Binder design against an unannotated Nocardioides protein

The target is an unannotated protein from Nocardioides, or possibly one domain of it.

Target sequence: MAGRELGRADDGSWLICLVDIGDDGPLPSRSGVRRLLTVVDGPVLGIDVAGATHVLEPHRPFGVPADAVVVASVPEGPVRVLDVVVDDPVEPFVTVLELGRSSVLPLAGDQVAHVIKGTESPDVVTGPGEVSGRCTVAVVTLQRP

Starting minibinder: MEEEIFILKPKKSEDGRYYVNFTYEIGDEIVKIYFYPDDPPEYLKIVYRIEGGKNVFRLFPIR

Predicted complex (target, then binder):
Amino acid sequence: MAGRELGRADDGSWLICLVDIGDDGPLPSRSGVRRLLTVVDGPVLGIDVAGATHVLEPHRPFGVPADAVVVASVPEGPVRVLDVVVDDPVEPFVTVLELGRSSVLPLAGDQVAHVIKGTESPDVVTGPGEVSGRCTVAVVTLQRP
Amino acid sequence: MEEEIFILKPKKSEDGRYYVNFTYEIGDEIVKIYFYPDDPPEYLKIVYRIEGGKNVFRLFPIR
């Protein structure tokens, strides 16, 4: 299991990573924080949380409560997961967009984008900034009250 | 400068998960937006505007 950090808050309130999962096994534990898991590459991720089994399809975020033990499985092969870790009061949202060649997605300062599939855009854009052109992009919004 | 605003309430699917699926056709291009909040906001606001000949989309989860 290998990870890459895409960004983190200066005050420690959020962390965004890309995680490659190639084998069955527990995900690293994170105490006191919530996670929002999104498959961004590969077929499906199976997870067991609190004795319940869930199948995470690509581009559909799934929330994991604080202190939950998560056991991952890759029944159809390796996946890449966008792992958004947050502490109060941050409210995370992951939105997946398919942009056209003439489209632009400006990012506010509370947003981080990961370009999943696209041409020559940087694969991570931290707001303020923008993503443009034909691509599939996951936008993480890290909203504060 | 013309602006189009969409205020979309997340719907609850049969599996209990909230979602907004949004498709917008612009000529021969299609933009798709998939919003699946774990803890849903009251609305997803999408603002579309043409700026400098480009199709500009901005997203705002609204509590």

All structures and binding effects here are computed predictions, and none is measured.

1. For D28->E with F35->Y, computed binding is weaker. The binder's loop residue D28 forms a salt bridge with target R101, whereas the longer glutamate finds no steady partner. Y35, on a binder strand, lies against target F93 and T95 as phenylalanine does. The missing bridge or the added hydroxyl could be responsible, and the starting design stays.

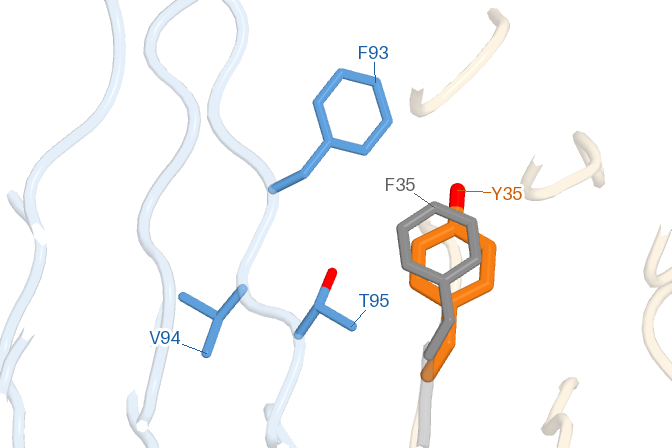
F35->Y beside target F93 and T95, with the old side chain gray, the new one orange and target residues blue. These views use one predicted model apiece and draw its polar contacts as dashes; some don't hold up in repeat predictions, and the text doesn't count them.

2. Applied together, R17->E and D38->E are predicted to benefit binding. Binder strand residue R17 sits against target R60, positive beside positive, and glutamate turns that repulsion into a salt bridge. In a binder loop, E38 keeps aspartate's hydrogen bond to the target G63 backbone and reaches target F62. The charge reversal is the likelier cause, though it is not tested alone. Both substitutions carry forward.

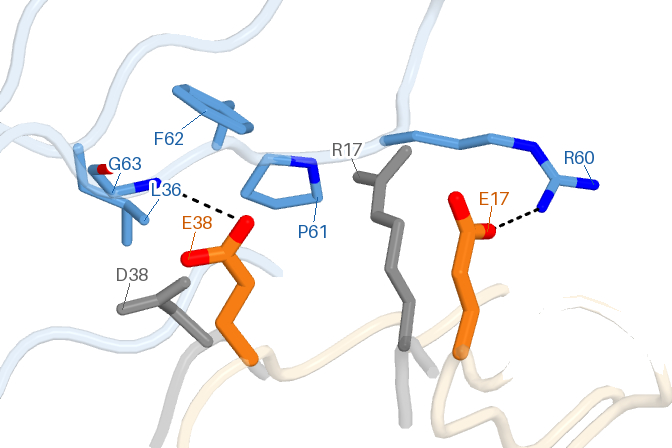
R17->E and D38->E with target R60, F62 and G63.

3. Modelling places K54->N with F57->L far below the best design so far. Both lie on the binder strand that pairs with target S102 and V104. N54 still touches those residues, and L57 keeps the backbone hydrogen bonding to V104. Binder E29 loses contacts with target G100 and R101, but the local contacts do little to explain the drop. Neither substitution is kept.

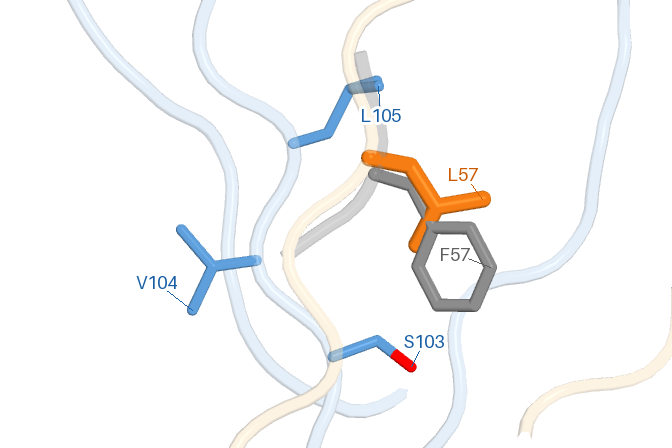
F57->L beside target S103, V104 and L105.

4. For I30->L with N55->V, computed binding is much weaker. Either side chain at binder strand position 30 only grazes the target around E98 and G100. V55 preserves asparagine's backbone pairing with target S102 and V104, but binder E29 loses its salt bridge to target R101. Disturbing this polar corner may be the cost, and the variant is dropped.

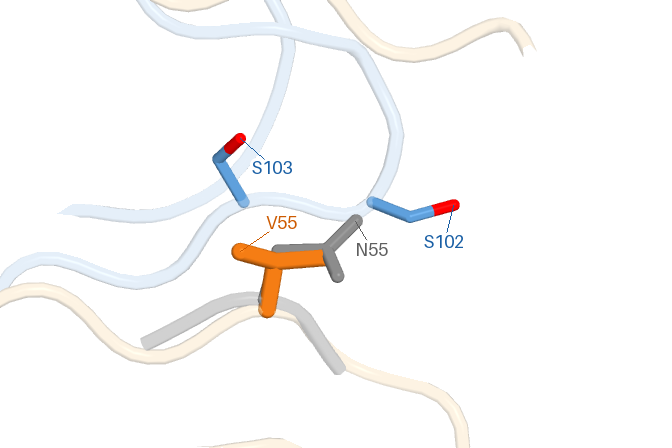
N55->V beside target S102 and S103.

5. Together, E38->Q and N55->T are predicted to be strongly detrimental. Neutral Q38 keeps the hydrogen bond to target G63 while trading contact with target F62 for L36. T55 keeps the strand pairing. The binder's salt bridges from E17 to target R60 and from E29 to target R101 both disappear. Branching near the backbone at position 55, shared with the previous variant, is a suspect but is never isolated. Neither substitution stays.

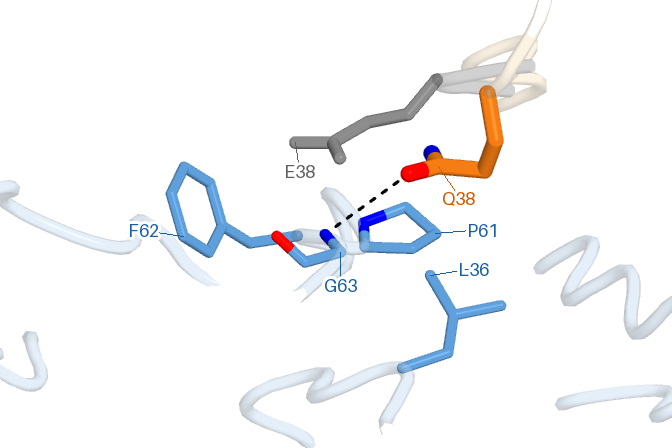
E38->Q among target L36, F62 and G63.

6. The prediction puts E29->D far below the best design so far. Binder E29 nestles against the target's G100–S102 loop, making backbone hydrogen bonds, a further hydrogen bond to S102 and a salt bridge with R101. Aspartate keeps the backbone bonds but loses the other two. With charge unchanged, the shorter reach is the probable cause. E29 stays.

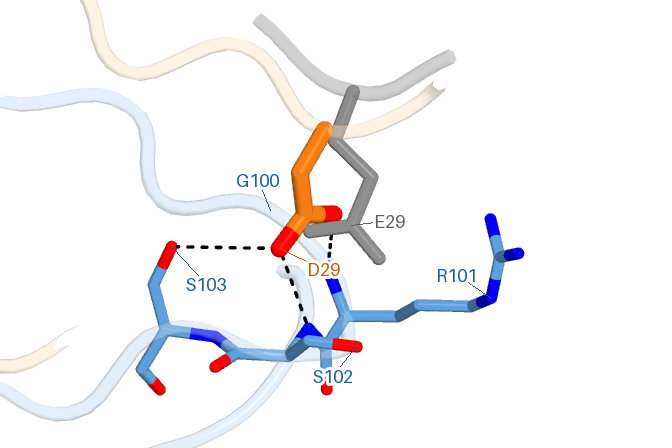
E29->D at target G100, R101 and S102.

7. For Y34->R, computed binding is much weaker. The binder's tyrosine pairs through its backbone with target V96 and rests on V96 and E98. Arginine keeps the pairing and gains a salt bridge to target E98 and a hydrogen bond to target H59. However, binder P37 and P41 both leave target F93, suggesting that the new polar bonds do not repay the lost packing. The substitution is dropped.

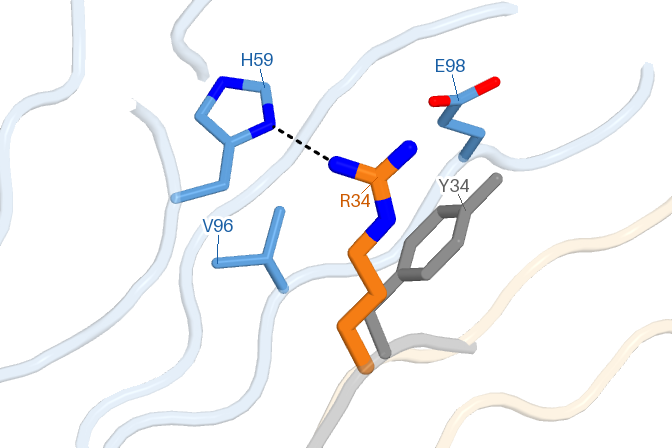
Y34->R with target H59, V96 and E98.

8. Applied to this binder, E38->I is predicted to be detrimental. Isoleucine touches target L36 but gives up glutamate's contact with target F62 and its hydrogen bond to the G63 backbone. A nonpolar side chain cannot accept that bond, which may explain the loss. E38 stays.

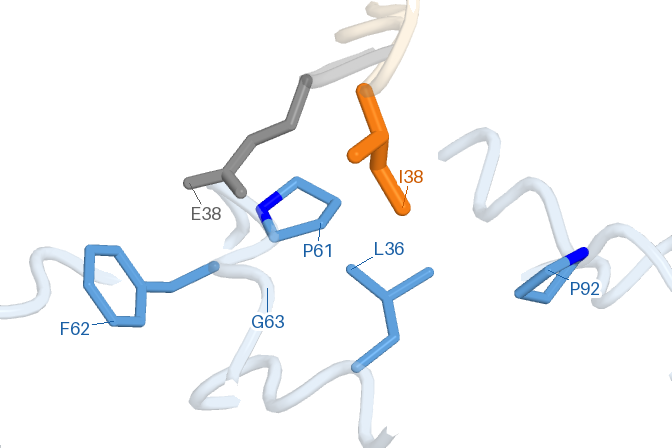
E38->I among target L36, F62 and G63.

9. Modelling places L59->V above the best design so far. The binder's leucine packs against target T95, L97 and L105, and its backbone hydrogen-bonds to target Q111. Valine retains only the hydrogen bond, so the contacts do not explain the gain. Its smaller size and preference for strands may help the binder settle. V59 carries forward.

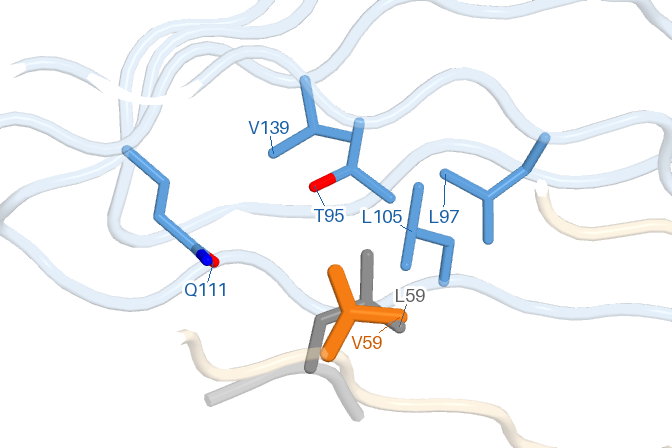
L59->V among target T95, L97, L105 and Q111.

10. For K32->L with F35->D, computed binding is much weaker. Binder K32 rests on target E98 and pairs with its backbone, while L32 instead touches target L97. D35 abandons the phenyl ring's site on target F93 and T95 for a salt bridge with target R60. Losing strand pairing and aromatic packing probably outweighs that bridge, though their shares are unknown. Neither substitution is kept.

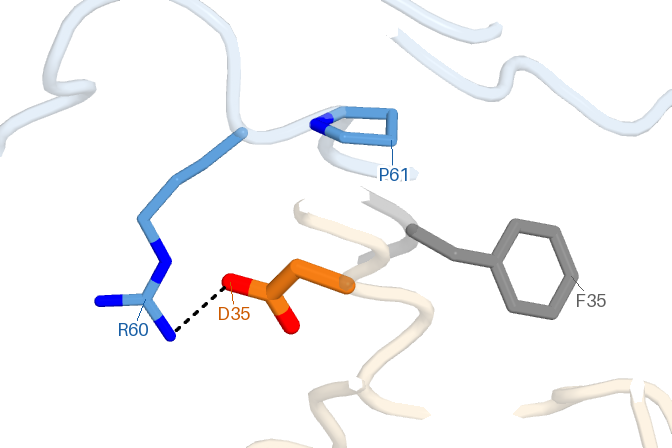
F35->D near target R60 and P61, with the old binder laid onto the new pose.

11. Together, P37->M and K54->Q are predicted to be strongly detrimental. Binder P37 only brushes target F93, and methionine makes fuller contact. Q54 keeps lysine's contact with target V104 but loses S102. Removing proline may loosen the binder loop, or the lysine may matter, since the earlier variant lacking it also fares badly. The variant is dropped.

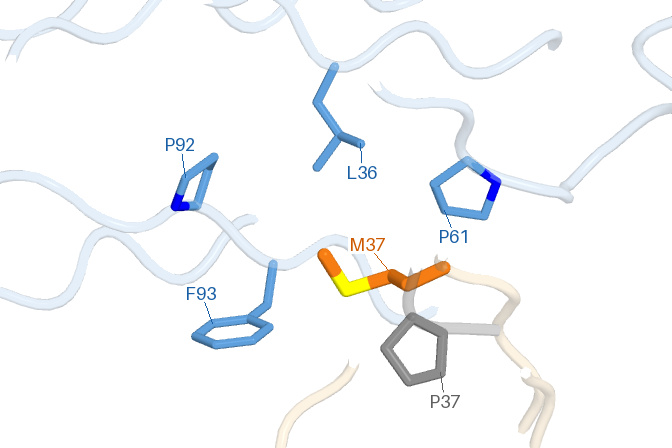
P37->M near target P92 and F93.

12. The prediction puts R58->W below the best design so far. Binder strand residue R58 touches target P106, and tryptophan extends that contact to L107 and A108. The binder shifts, however, and its D28 and E29 both lose interactions with target R101. The bulky ring seems to gain local contact at the expense of another site. R58 stays.

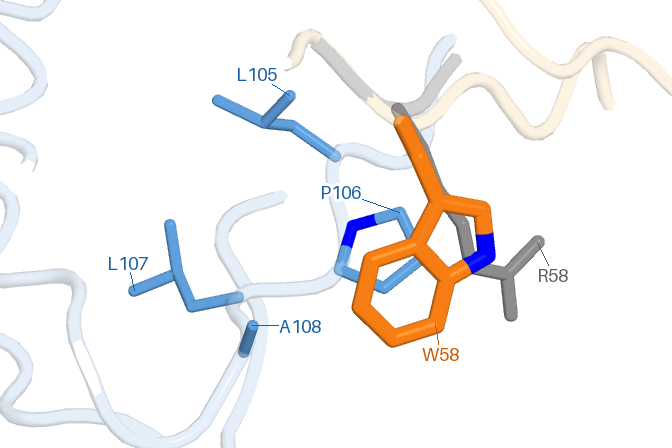
R58->W along target P106, L107 and A108.

13. For Y34->S with D39->K, computed binding is tighter. Binder S34 keeps the backbone pairing with target V96 but sheds tyrosine's packing on V96 and E98. In the loop, binder D39 only skims target F93, while K39 sits near the like charge of target R34. Neither looks helpful locally. The gain may come from new hydrogen bonds joining binder Y36 to target R60 and binder R63 to target Q143. Both substitutions carry forward, with the credit unresolved.

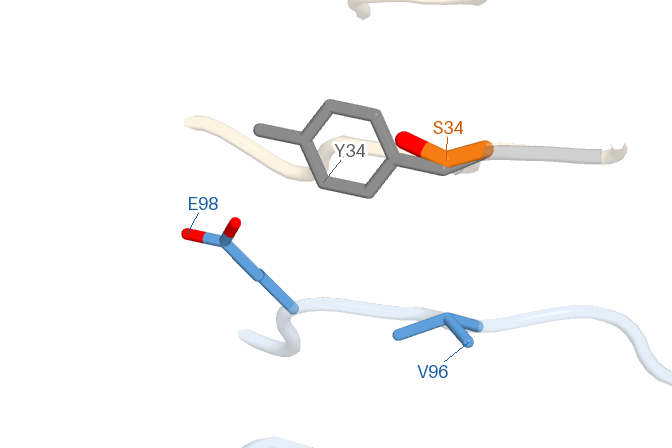
Y34->S beside target V96 and E98.

14. Applied to this binder, Y36->L is predicted to be strongly detrimental. The binder's loop tyrosine both lies against target R60 and hydrogen-bonds to it. Leucine lacks the ring and the hydroxyl, and the variant yields no reliable binding arrangement. This suggests that Y36 is an anchor, and it stays.

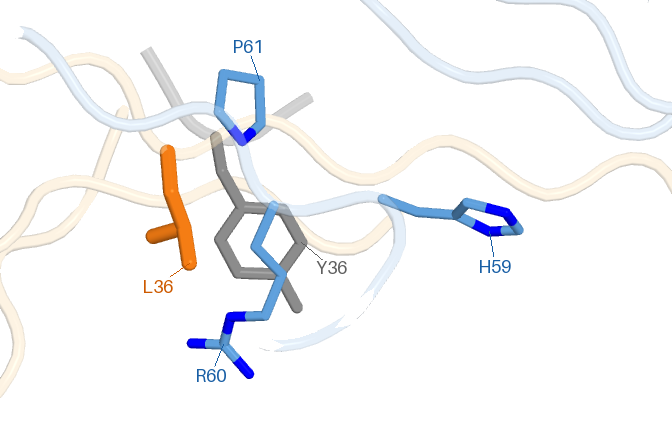
Y36->L near target H59, R60 and P61.

15. Modelling places R58->W with R63->Y far below the best design so far. This time W58 touches only target P106, as arginine does. The binder's terminal R63 lies against target E91 and F93 and hydrogen-bonds to Q143, whereas tyrosine keeps only F93. Losing a positive charge beside E91 plausibly hurts, but W58 has already fared poorly alone. Neither substitution is kept.

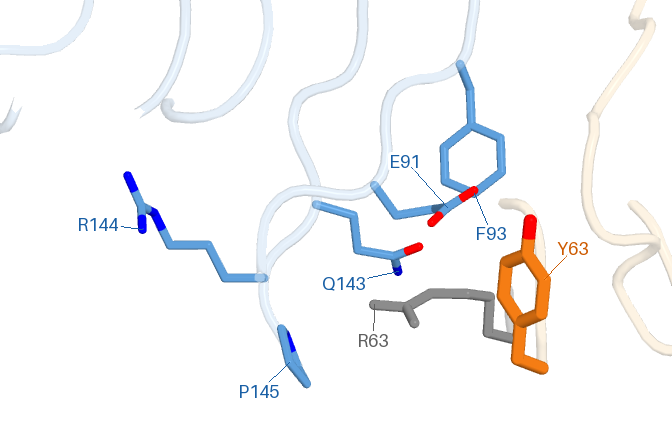
R63->Y among target E91, F93 and Q143.

16. For I33->V with Y36->T, computed binding is much weaker. Binder V33 touches target L97, as isoleucine does. T36 touches target P61 but loses both of tyrosine's interactions with R60. Given the leucine result, position 36 is the likelier cause, and a hydroxyl on a short side chain seems insufficient. The variant is dropped.

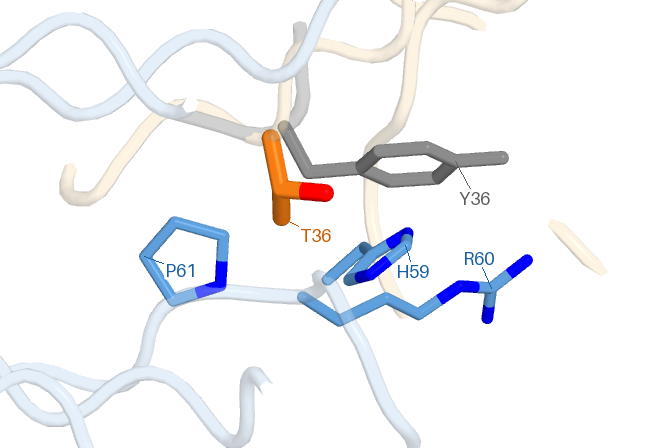
Y36->T near target R60 and P61.

17. Together, F57->T and P61->V are predicted to be strongly detrimental. Binder F57 pairs through its backbone with target V104. Binder P61 sits against target F93 and T141, with a backbone hydrogen bond to Q143. The variant has no dependable modelled placement, so its contacts cannot be compared. Losing the ring or proline's rigidity could unsettle this strand, and neither substitution stays.

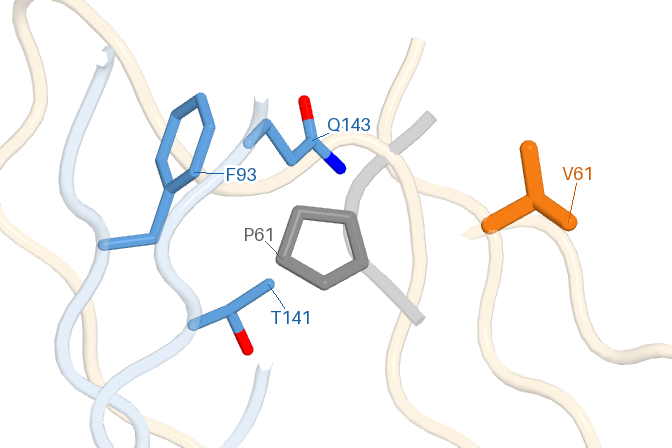
P61->V near target F93, T141 and Q143, with the variant laid onto the earlier design's pose.

The best design overall is variant 13, which carries R17->E, Y34->S, D38->E, D39->K and L59->V. It is predicted to bind far better than the starting design, with a confidently modelled interface.

Final sequence: MEEEIFILKPKKSEDGEYYVNFTYEIGDEIVKISFYPEKPPEYLKIVYRIEGGKNVFRVFPIR

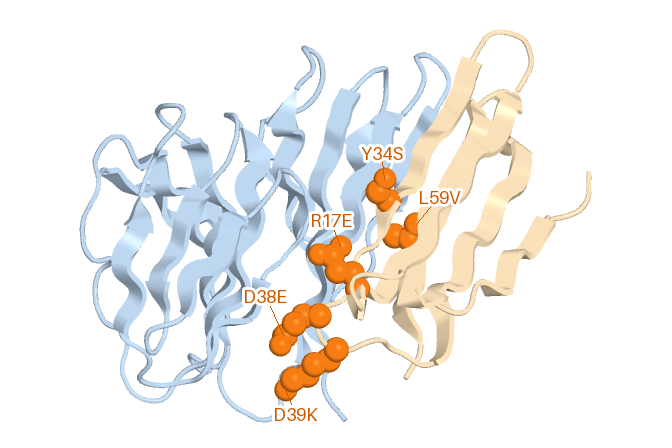
The final complex, with the target pale blue, the binder pale orange and side chains that differ from the start as orange spheres.

The predictions favor a binder that pairs backbones with two target strands: binder positions 32 and 34 with target E98 and V96, and binder 55 and 57 with target S102 and V104. Pairing alone seems insufficient, since several poorer variants retain it. Serine at 34 belongs to the best combination, and valine beats leucine at 59.

Around those strands, the models favor acidic binder residues facing the target's arginines: E17 at R60, and D28 and the full-length E29 at R101. Target R60 also favors tyrosine at binder 36, and glutamate beats isoleucine at binder 38, beside target G63. Target F93 gathers binder F35, P41, P61 and R63, while binder I33 covers target L97. These residues, like binder K54, N55 and F57, are worth retaining, although none is tested alone.

The predictions argue against shortening binder E29, replacing Y36 with leucine or threonine, and placing arginine at 34 or tryptophan at 58. They also disfavor variants that gain a local contact while pulling the binder away from target F93 or R101.